# Shaping a minibinder against a cupin domain

A tyrosine sat at the center of this site, offering its backbone to a binder strand and its ring to a binder helix. It belonged to the target, an FdtA/QdtA family cupin domain-containing protein from Sphingobacteriaceae.

Target sequence: MAYIIELDQHADRRGVLTAIDNVLPFDIKRIYYIQDVGDAENRGGHRHFESIEAVVCLNGSLIAHVVSPKEDKEYQLSGSYQCLVLLPGDWHEFYSFSPNAILIGLSSTNYDKTDYATEPLTAMAE

Starting minibinder, 66 residues: EEEEDEDTEEAKAALAAYLQYIASGNKGLRRLQFVSKSKPSKAILAVIESFQAKGITVQVVPDEDQ

Co-folded model of the target and the binder:
Amino acid sequence: MAYIIELDQHADRRGVLTAIDNVLPFDIKRIYYIQDVGDAENRGGHRHFESIEAVVCLNGSLIAHVVSPKEDKEYQLSGSYQCLVLLPGDWHEFYSFSPNAILIGLSSTNYDKTDYATEPLTAMAE
Amino acid sequence: EEEEDEDTEEAKAALAAYLQYIASGNKGLRRLQFVSKSKPSKAILAVIESFQAKGITVQVVPDEDQ
Repeated sequence: MAYIIELDQHADRRGVLTAIDNVLPFDIKRIYYIQDVGDAENRGGHRHFESIEAVVCLNGSLIAHVVSPKEDKEYQLSGSYQCLVLLPGDWHEFYSFSPNAILIGLSSTNYDKTDYATEPLTAMAE
Repeated sequence: EEEEDEDTEEAKAALAAYLQYIASGNKGLRRLQFVSKSKPSKAILAVIESFQAKGITVQVVPDEDQ
């Protein structure tokens, strides 16, 4: 199940990003960032079989929609002080990016297309 | 919003500084992906050169996972 790590709100963006290294539950193998997303565009739309990821909205705002057997929840990310951790099996999609939004993603694995699945894992009893 | 949004420029500068920091201290980093429709800034171009010199794969991907 996904969760938020709260980062030091008194640090500037550089201090916040540096602090992430000390609180993540994994060693960083890959970094990505996403910008220039239109207001009607979505990113992500997948889950990972192996990767653990952490995402931070470095600038602007966006919504992270997370679907797993235990939750179906939208996270409002609108400050660099919230780090959303996405575990394997946490299907996620990002949307409603503000025009100036910058999303940074940190992953426990190098890029591997076989680590992706496009369908969420949902509880069939729901 | 502004054409020269100071918060956005500060965020891009912070990103570039963080990337340089992580590259110098994190020996496990293997890949950097830029998912952007616009060209990389000068600060980001310097990061790309630095990462490539260290053997880190750098991808510029306009629409990955679309």

All structures and binding effects here were computed, not measured, so read them as predictions.

Binder residues 31–35 formed a strand paired with the one carrying that tyrosine, target Y33, while the binder's first helix covered target I31, Y33 and I104. Each variant was made from, and compared with, the best design so far, called the parent sequence. Mutations always refer to the binder.

## The paired strand and its flanking loops

Following G28K, R31E and D65V, predicted affinity stayed near that of the parent sequence. Binder K28 and E31 formed salt bridges with target D27 and R30, respectively, while V65 remained peripheral. The helix lost contacts with target R13 and N59, which may have offset the new charge pairs. The mutations were not kept.

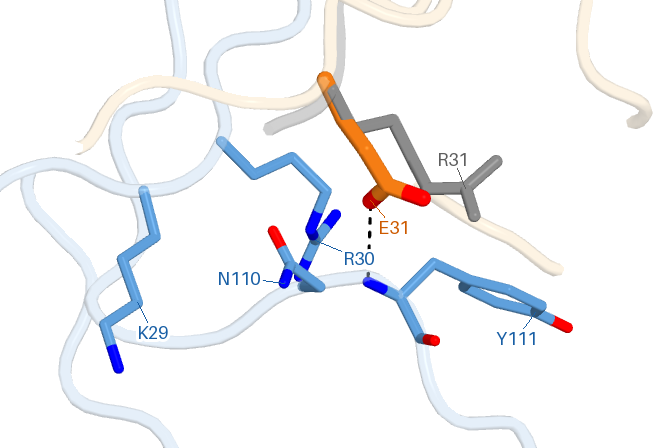
R31E, with the old side chain in gray, the new one in orange, and target K29, R30, N110 and Y111 in blue. Throughout, dashed lines are the polar contacts of just the one model drawn; a bond that most other predictions lack is treated as absent in the text.

Against the parent sequence, the L32W, K37H and Q66Y variant lost heavily on predicted affinity. Binder L32 had rested against target I31, K37 had formed a salt bridge with target E41, and Q66 had met target R43. The variant could not be placed reliably, so crowding by tryptophan and loss of the salt bridge were only possible explanations.

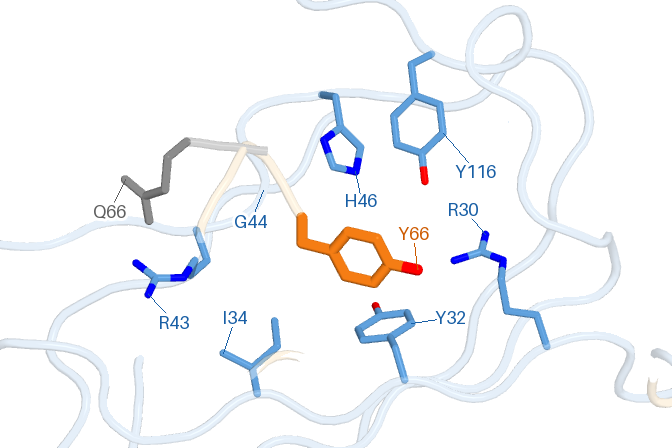
Q66Y laid onto the parent's pose, near target I34, R43, H46 and Y116.

With I22H, R31Q and V35Y in place, modeled binding stayed about level, and the parent sequence was retained. Binder H22 added a hydrogen bond to target D21, Q31 bonded to the backbone of target Y111 instead of to N110, and Y35 spread across target Y32, Y33 and I34. Strand pairing survived, probably because it relied on backbone atoms that different side chains share.

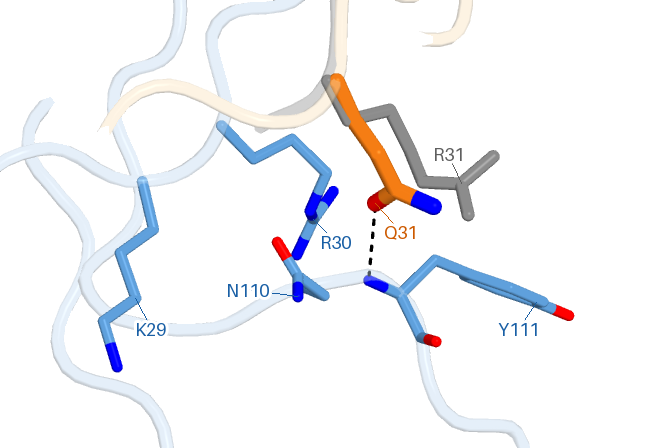
R31Q beside target K29, R30, N110 and Y111.

## The first helix

Together, A14E, Y18K and Y21W were predicted to strongly disfavor complex formation. Binder A14 and Y21 had touched target R13 and T18, respectively, while Y18 had lain against target L17, T18 and I104 and hydrogen-bonded to D21. No dependable complex emerged. Putting a charged lysine in that partly nonpolar setting was a plausible cost, though it was not tested alone.

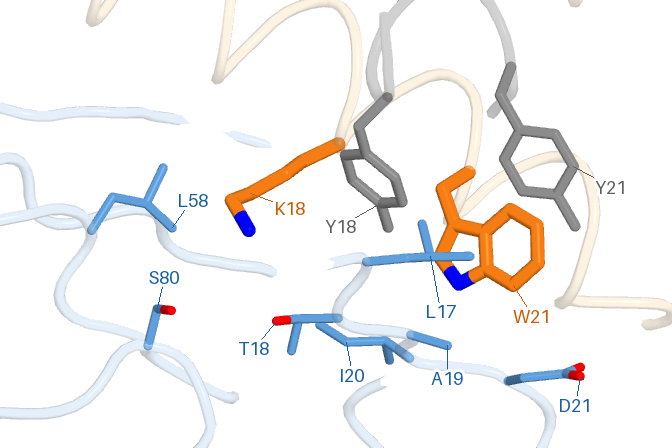
Y18K and Y21W near target L17, T18, D21 and L58.

Binding was computed for D5Y, E10S and K12R, which neither helped nor hurt appreciably and were left behind. Binder positions 5 and 10 had little contact with the target before or after. Binder K12 had leaned on target I102, whereas R12 only grazed it and Q35. This end of the helix seemed to tolerate some change.

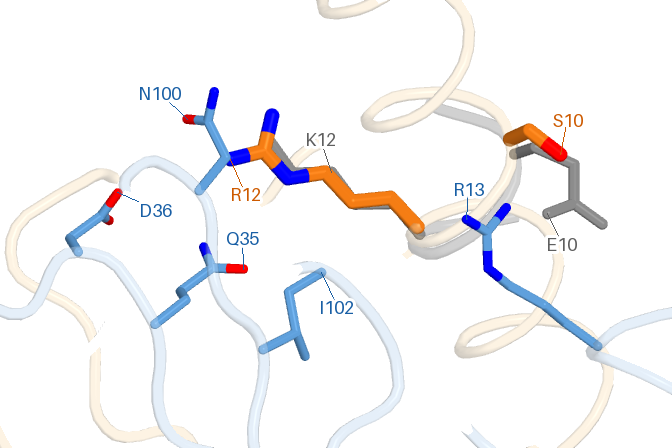
K12R and E10S with target R13, Q35, N100 and I102.

Introducing A11E, L19Y and N26H sharply decreased predicted affinity and left the binding geometry uncertain. Binder A11 had fitted against target R13, L58 and N59, L19 had met target I31, and N26 had only skimmed target I28. A larger, charged residue at 11 or an aromatic ring at 19 may have kept the helix from seating.

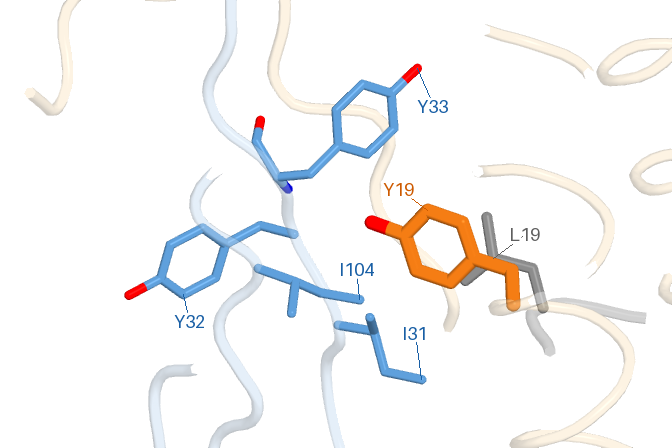
L19Y among target I31, Y32, Y33 and I104.

Following K12T, A17V and N26V, predicted affinity dropped far below that of the parent sequence. Binder K12 and A17 had contacted target I102 and R14, respectively, and N26 had been marginal. No trustworthy model showed what replaced those contacts. Threonine and valine branch close to the backbone and generally suit helices poorly, so the helix itself may have suffered.

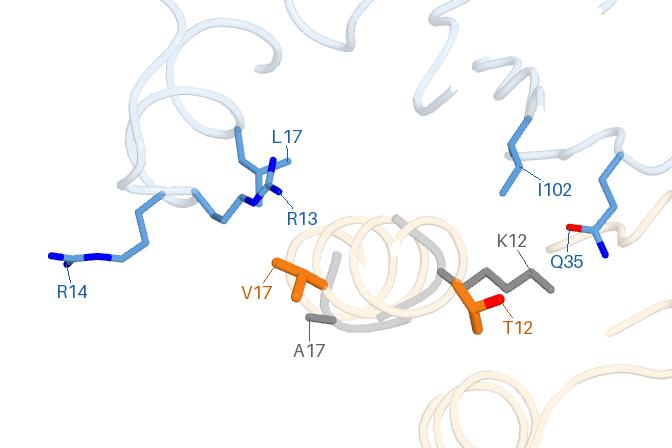
A17V and K12T near target R13, R14, L17 and I102.

## Along the target strand, from K29 to D36

The G28K, R31E and Q66A variant roughly tied with the parent sequence on predicted affinity and was not adopted. The salt bridges to target D27 and R30 appeared again, and binder A66 touched target I34 instead of R43. Helix contacts with target R13, R14 and N59 disappeared, a reminder to inspect the whole interface before valuing a new salt bridge.

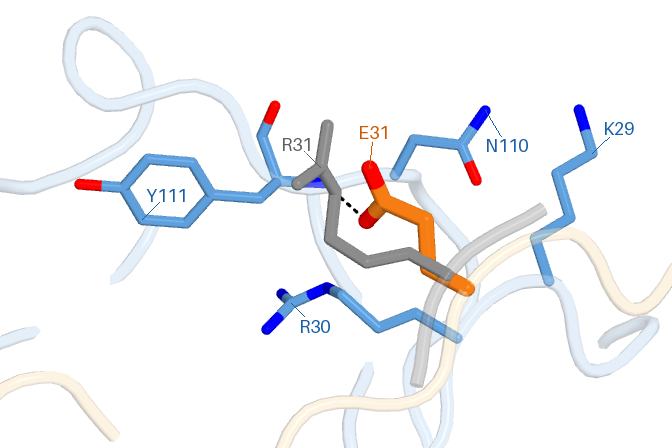
R31E with target K29, R30, N110 and Y111.

With R30L, K37Y and D65F in place, predicted binding fell steeply, and the binder's placement was unresolved. Binder R30 had bonded to target K29 through the backbone, and D65 had hardly reached the target. Binder K37 had paired its charge with target E41, which tyrosine could not do. That loss, or added hydrophobic bulk in the loops, might have been responsible.

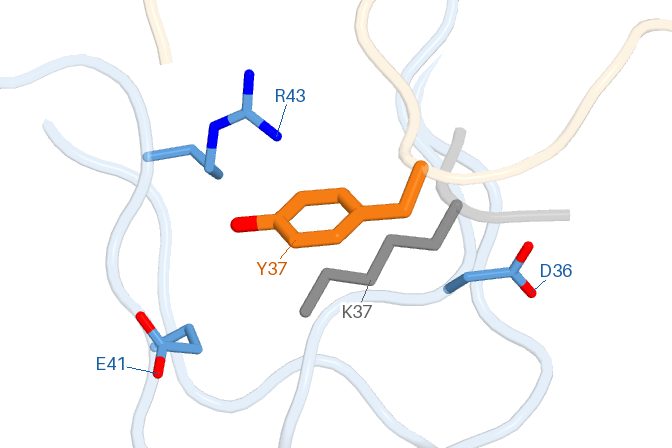
K37Y beside target D36, E41 and R43.

A14K, F34I and S36Q were predicted to favor complex formation, and this variant became the parent sequence. Where binder A14 had touched target R13, the longer K14 hydrogen-bonded to target N59 and the backbone of L58. Binder I34 preserved the contact with target Y33. Binder Q36 gave up serine's bond to target D36 but kept Q35, and both touched and hydrogen-bonded to Y33. Longer polar reach plausibly helped, although no single mutation could be credited.

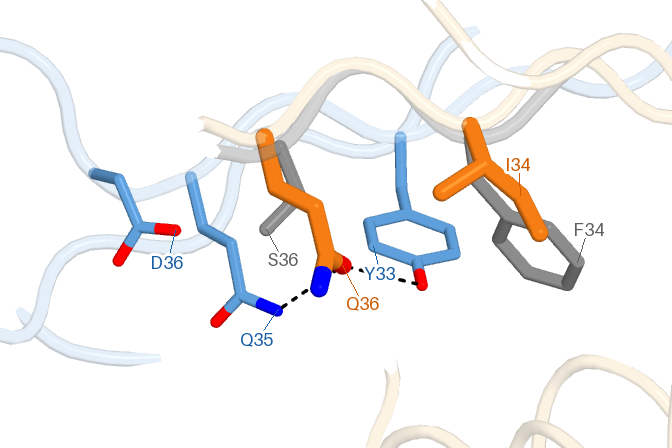
S36Q and F34I with target Y33, Q35 and D36.

Binding was computed for Q33R, Q36E and D65Y, which hurt it badly. Binder Q33 had hydrogen-bonded to target R30, whereas R33 put a positive charge beside that arginine, suggesting repulsion. Binder E36 lost the hydrogen bond to target Q35, and Y65 reached target R43. Binder R31 also lost its contact with target Y111 and its bond to N110, although backbone pairing persisted.

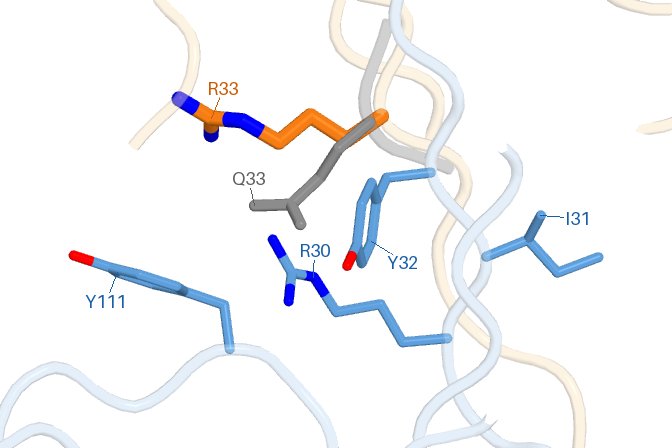
Q33R near target R30, I31, Y32 and Y111.

Introducing T8A, V35L and Q52R increased predicted affinity, and all three were carried into the new parent sequence. Binder L35 kept valine's backbone pairing and its contact with target I34, A8 brushed target N100, and position 52 still made no lasting contact. Elsewhere, binder D7 gained a hydrogen bond to target N100 and L32 reached target Y33, while binder K14 and Y21 lost bonds to the target backbone. These mixed changes did not clearly explain the gain.

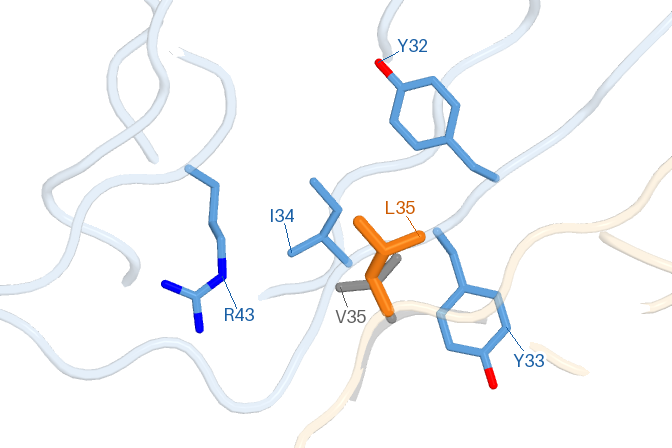
V35L beside target Y32, Y33, I34 and R43.

## The hydrophobic face and its rim

Following Y21L, L32D and K37Q, predicted affinity decreased greatly relative to the parent sequence, with no reliable bound arrangement. Binder Y21 had contacted target L17 and T18, L32 had covered target I31 and Y33, and K37 had paired with target E41. Aspartate would be costly to bury against that nonpolar surface, and glutamine could not preserve the salt bridge.

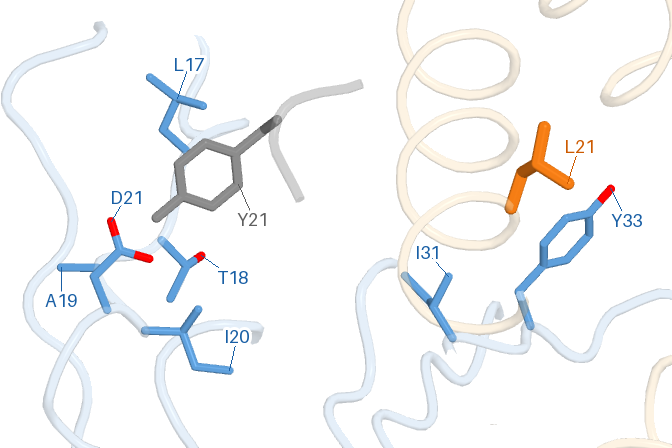
Y21L laid onto the parent's pose, near target L17, T18 and D21.

Against the parent sequence, the Y18Q, I34N and L35F variant lost by a wide margin on predicted affinity. Binder Y18 had nestled against target L58 and I104, I34 against target Y33, and L35 against target I34. The new contacts could not be established. Since an earlier variant had tolerated a ring at binder position 35, the polar replacements at 18 and 34 seemed the likelier causes.

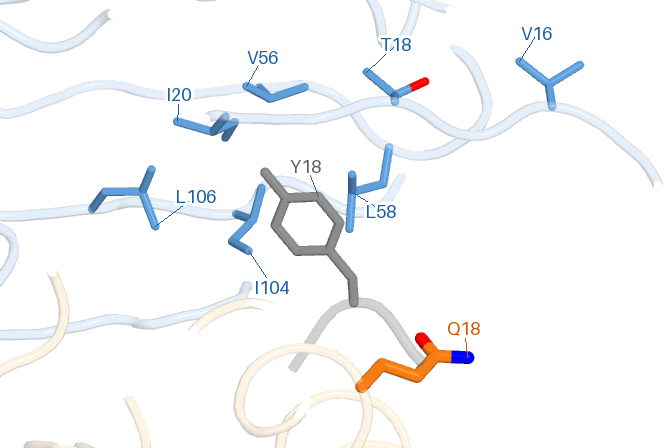
Y18Q among target T18, V56, L58, I104 and L106.

With L29I, R31Q and I44L in place, modeled binding fell. Binder I29 shifted from target R30 toward I28, Q31 again bonded to the backbone of target Y111, and L44 settled against target Y33. Meanwhile, binder L19 lost target I31 and binder L32 lost target Y33. R31Q had appeared in a neutral variant, so disturbed hydrophobic packing was the more plausible explanation.

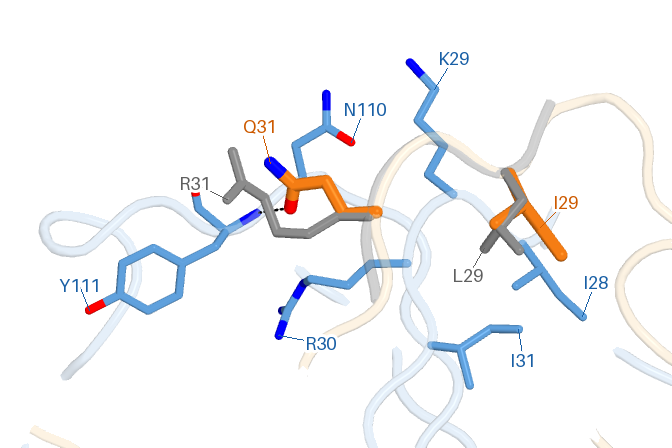
R31Q and L29I with target I28, R30, I31, N110 and Y111.

E4W, L15A and L29R were predicted to disfavor complex formation severely, and no convincing complex was obtained. Binder E4 had been peripheral, but L15 had spanned target Y33, L58 and I102, and L29 had lain against target R30 and I31. Alanine probably left a gap, while arginine may have brought like charges together at target R30.

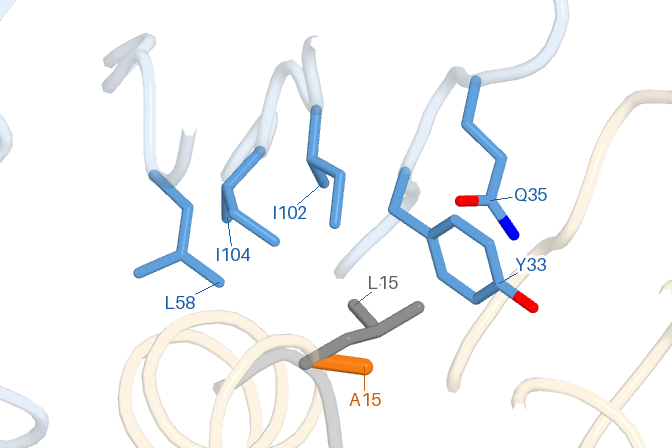
L15A laid onto the parent's pose, among target Y33, L58, I102 and I104.

Binding was computed for Y18I, N26M and R31Y, which hurt it greatly. Binder I18 touched target L17 and L58 but no longer I104, while M26 spread onto target D21 and I31. Binder Y31 kept the strand pairing but lost target N110. Binder L15 and L19 also let go of target L58 and I31, respectively, suggesting that the helix fitted less well.

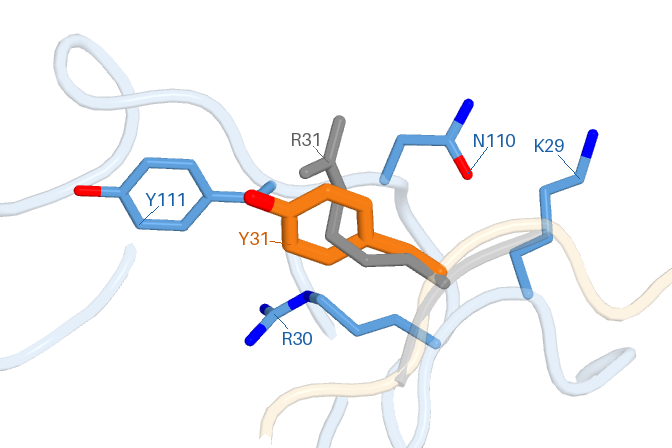
R31Y beside target K29, R30, N110 and Y111.

Introducing K14Y, Y21A and D63L decreased predicted affinity. Binder Y14 met target R13 instead of L58 and N59, and A21 no longer reached target L17 or T18. Binder L63 touched target D36, V37 and R43 but could not keep aspartate's salt bridge to R43. Each mutation removed a polar interaction, so any of them could have contributed.

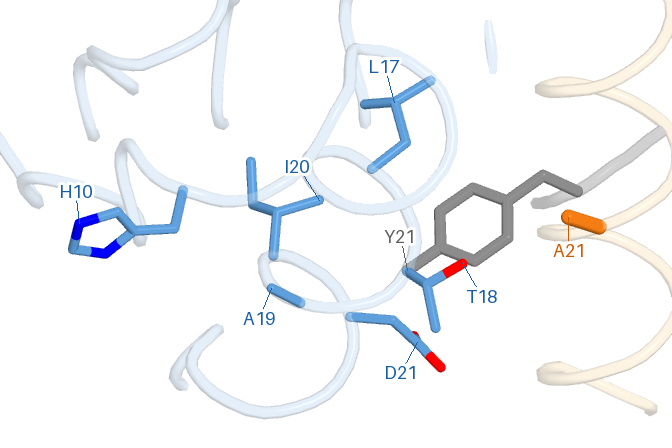
Y21A near target L17, T18 and D21.

## The whole interface

The best design carried T8A, A14K, F34I, V35L, S36Q and Q52R. It was predicted to bind far better than the starting design, and its interface was modeled with confidence.

Final sequence: EEEEDEDAEEAKAKLAAYLQYIASGNKGLRRLQILQKSKPSKAILAVIESFRAKGITVQVVPDEDQ

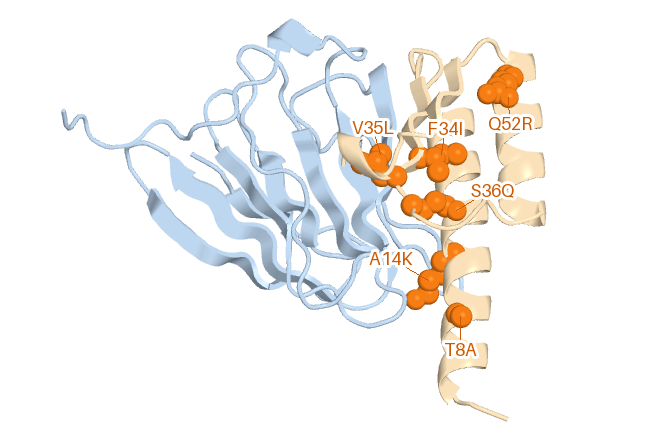
The final complex, with the target in pale blue, the binder in pale orange, and side chains that differ from the start as orange spheres.

The predictions favored a binder whose residues 30–35 paired backbone to backbone with target K29, I31, Y33 and Q35. Beside that pairing, aliphatic side chains at binder positions 15, 19, 29, 32 and 34 covered the face around target I31 and Y33. Binder Y18 extended the cover to target L58 and I104, Y21 met target L17 and T18, and L35 lay against target I34.

Around the rim, the favored design used complementary polar groups: binder K14 for target N59, a neutral Q33 for target R30, Q36 for target Y33 and Q35, K37 for target E41, and D63 for target R43. Binder position 31 appeared more permissive, as glutamate and glutamine both occurred in neutral variants.

Because the mutations came in groups, these preferences remained inferences. The predictions went against variants that put charge on the hydrophobic face, shrank binder L15, Y18 or Y21, removed the charge of binder K37, added threonine and valine to the first helix, or placed a new positive charge beside target R30.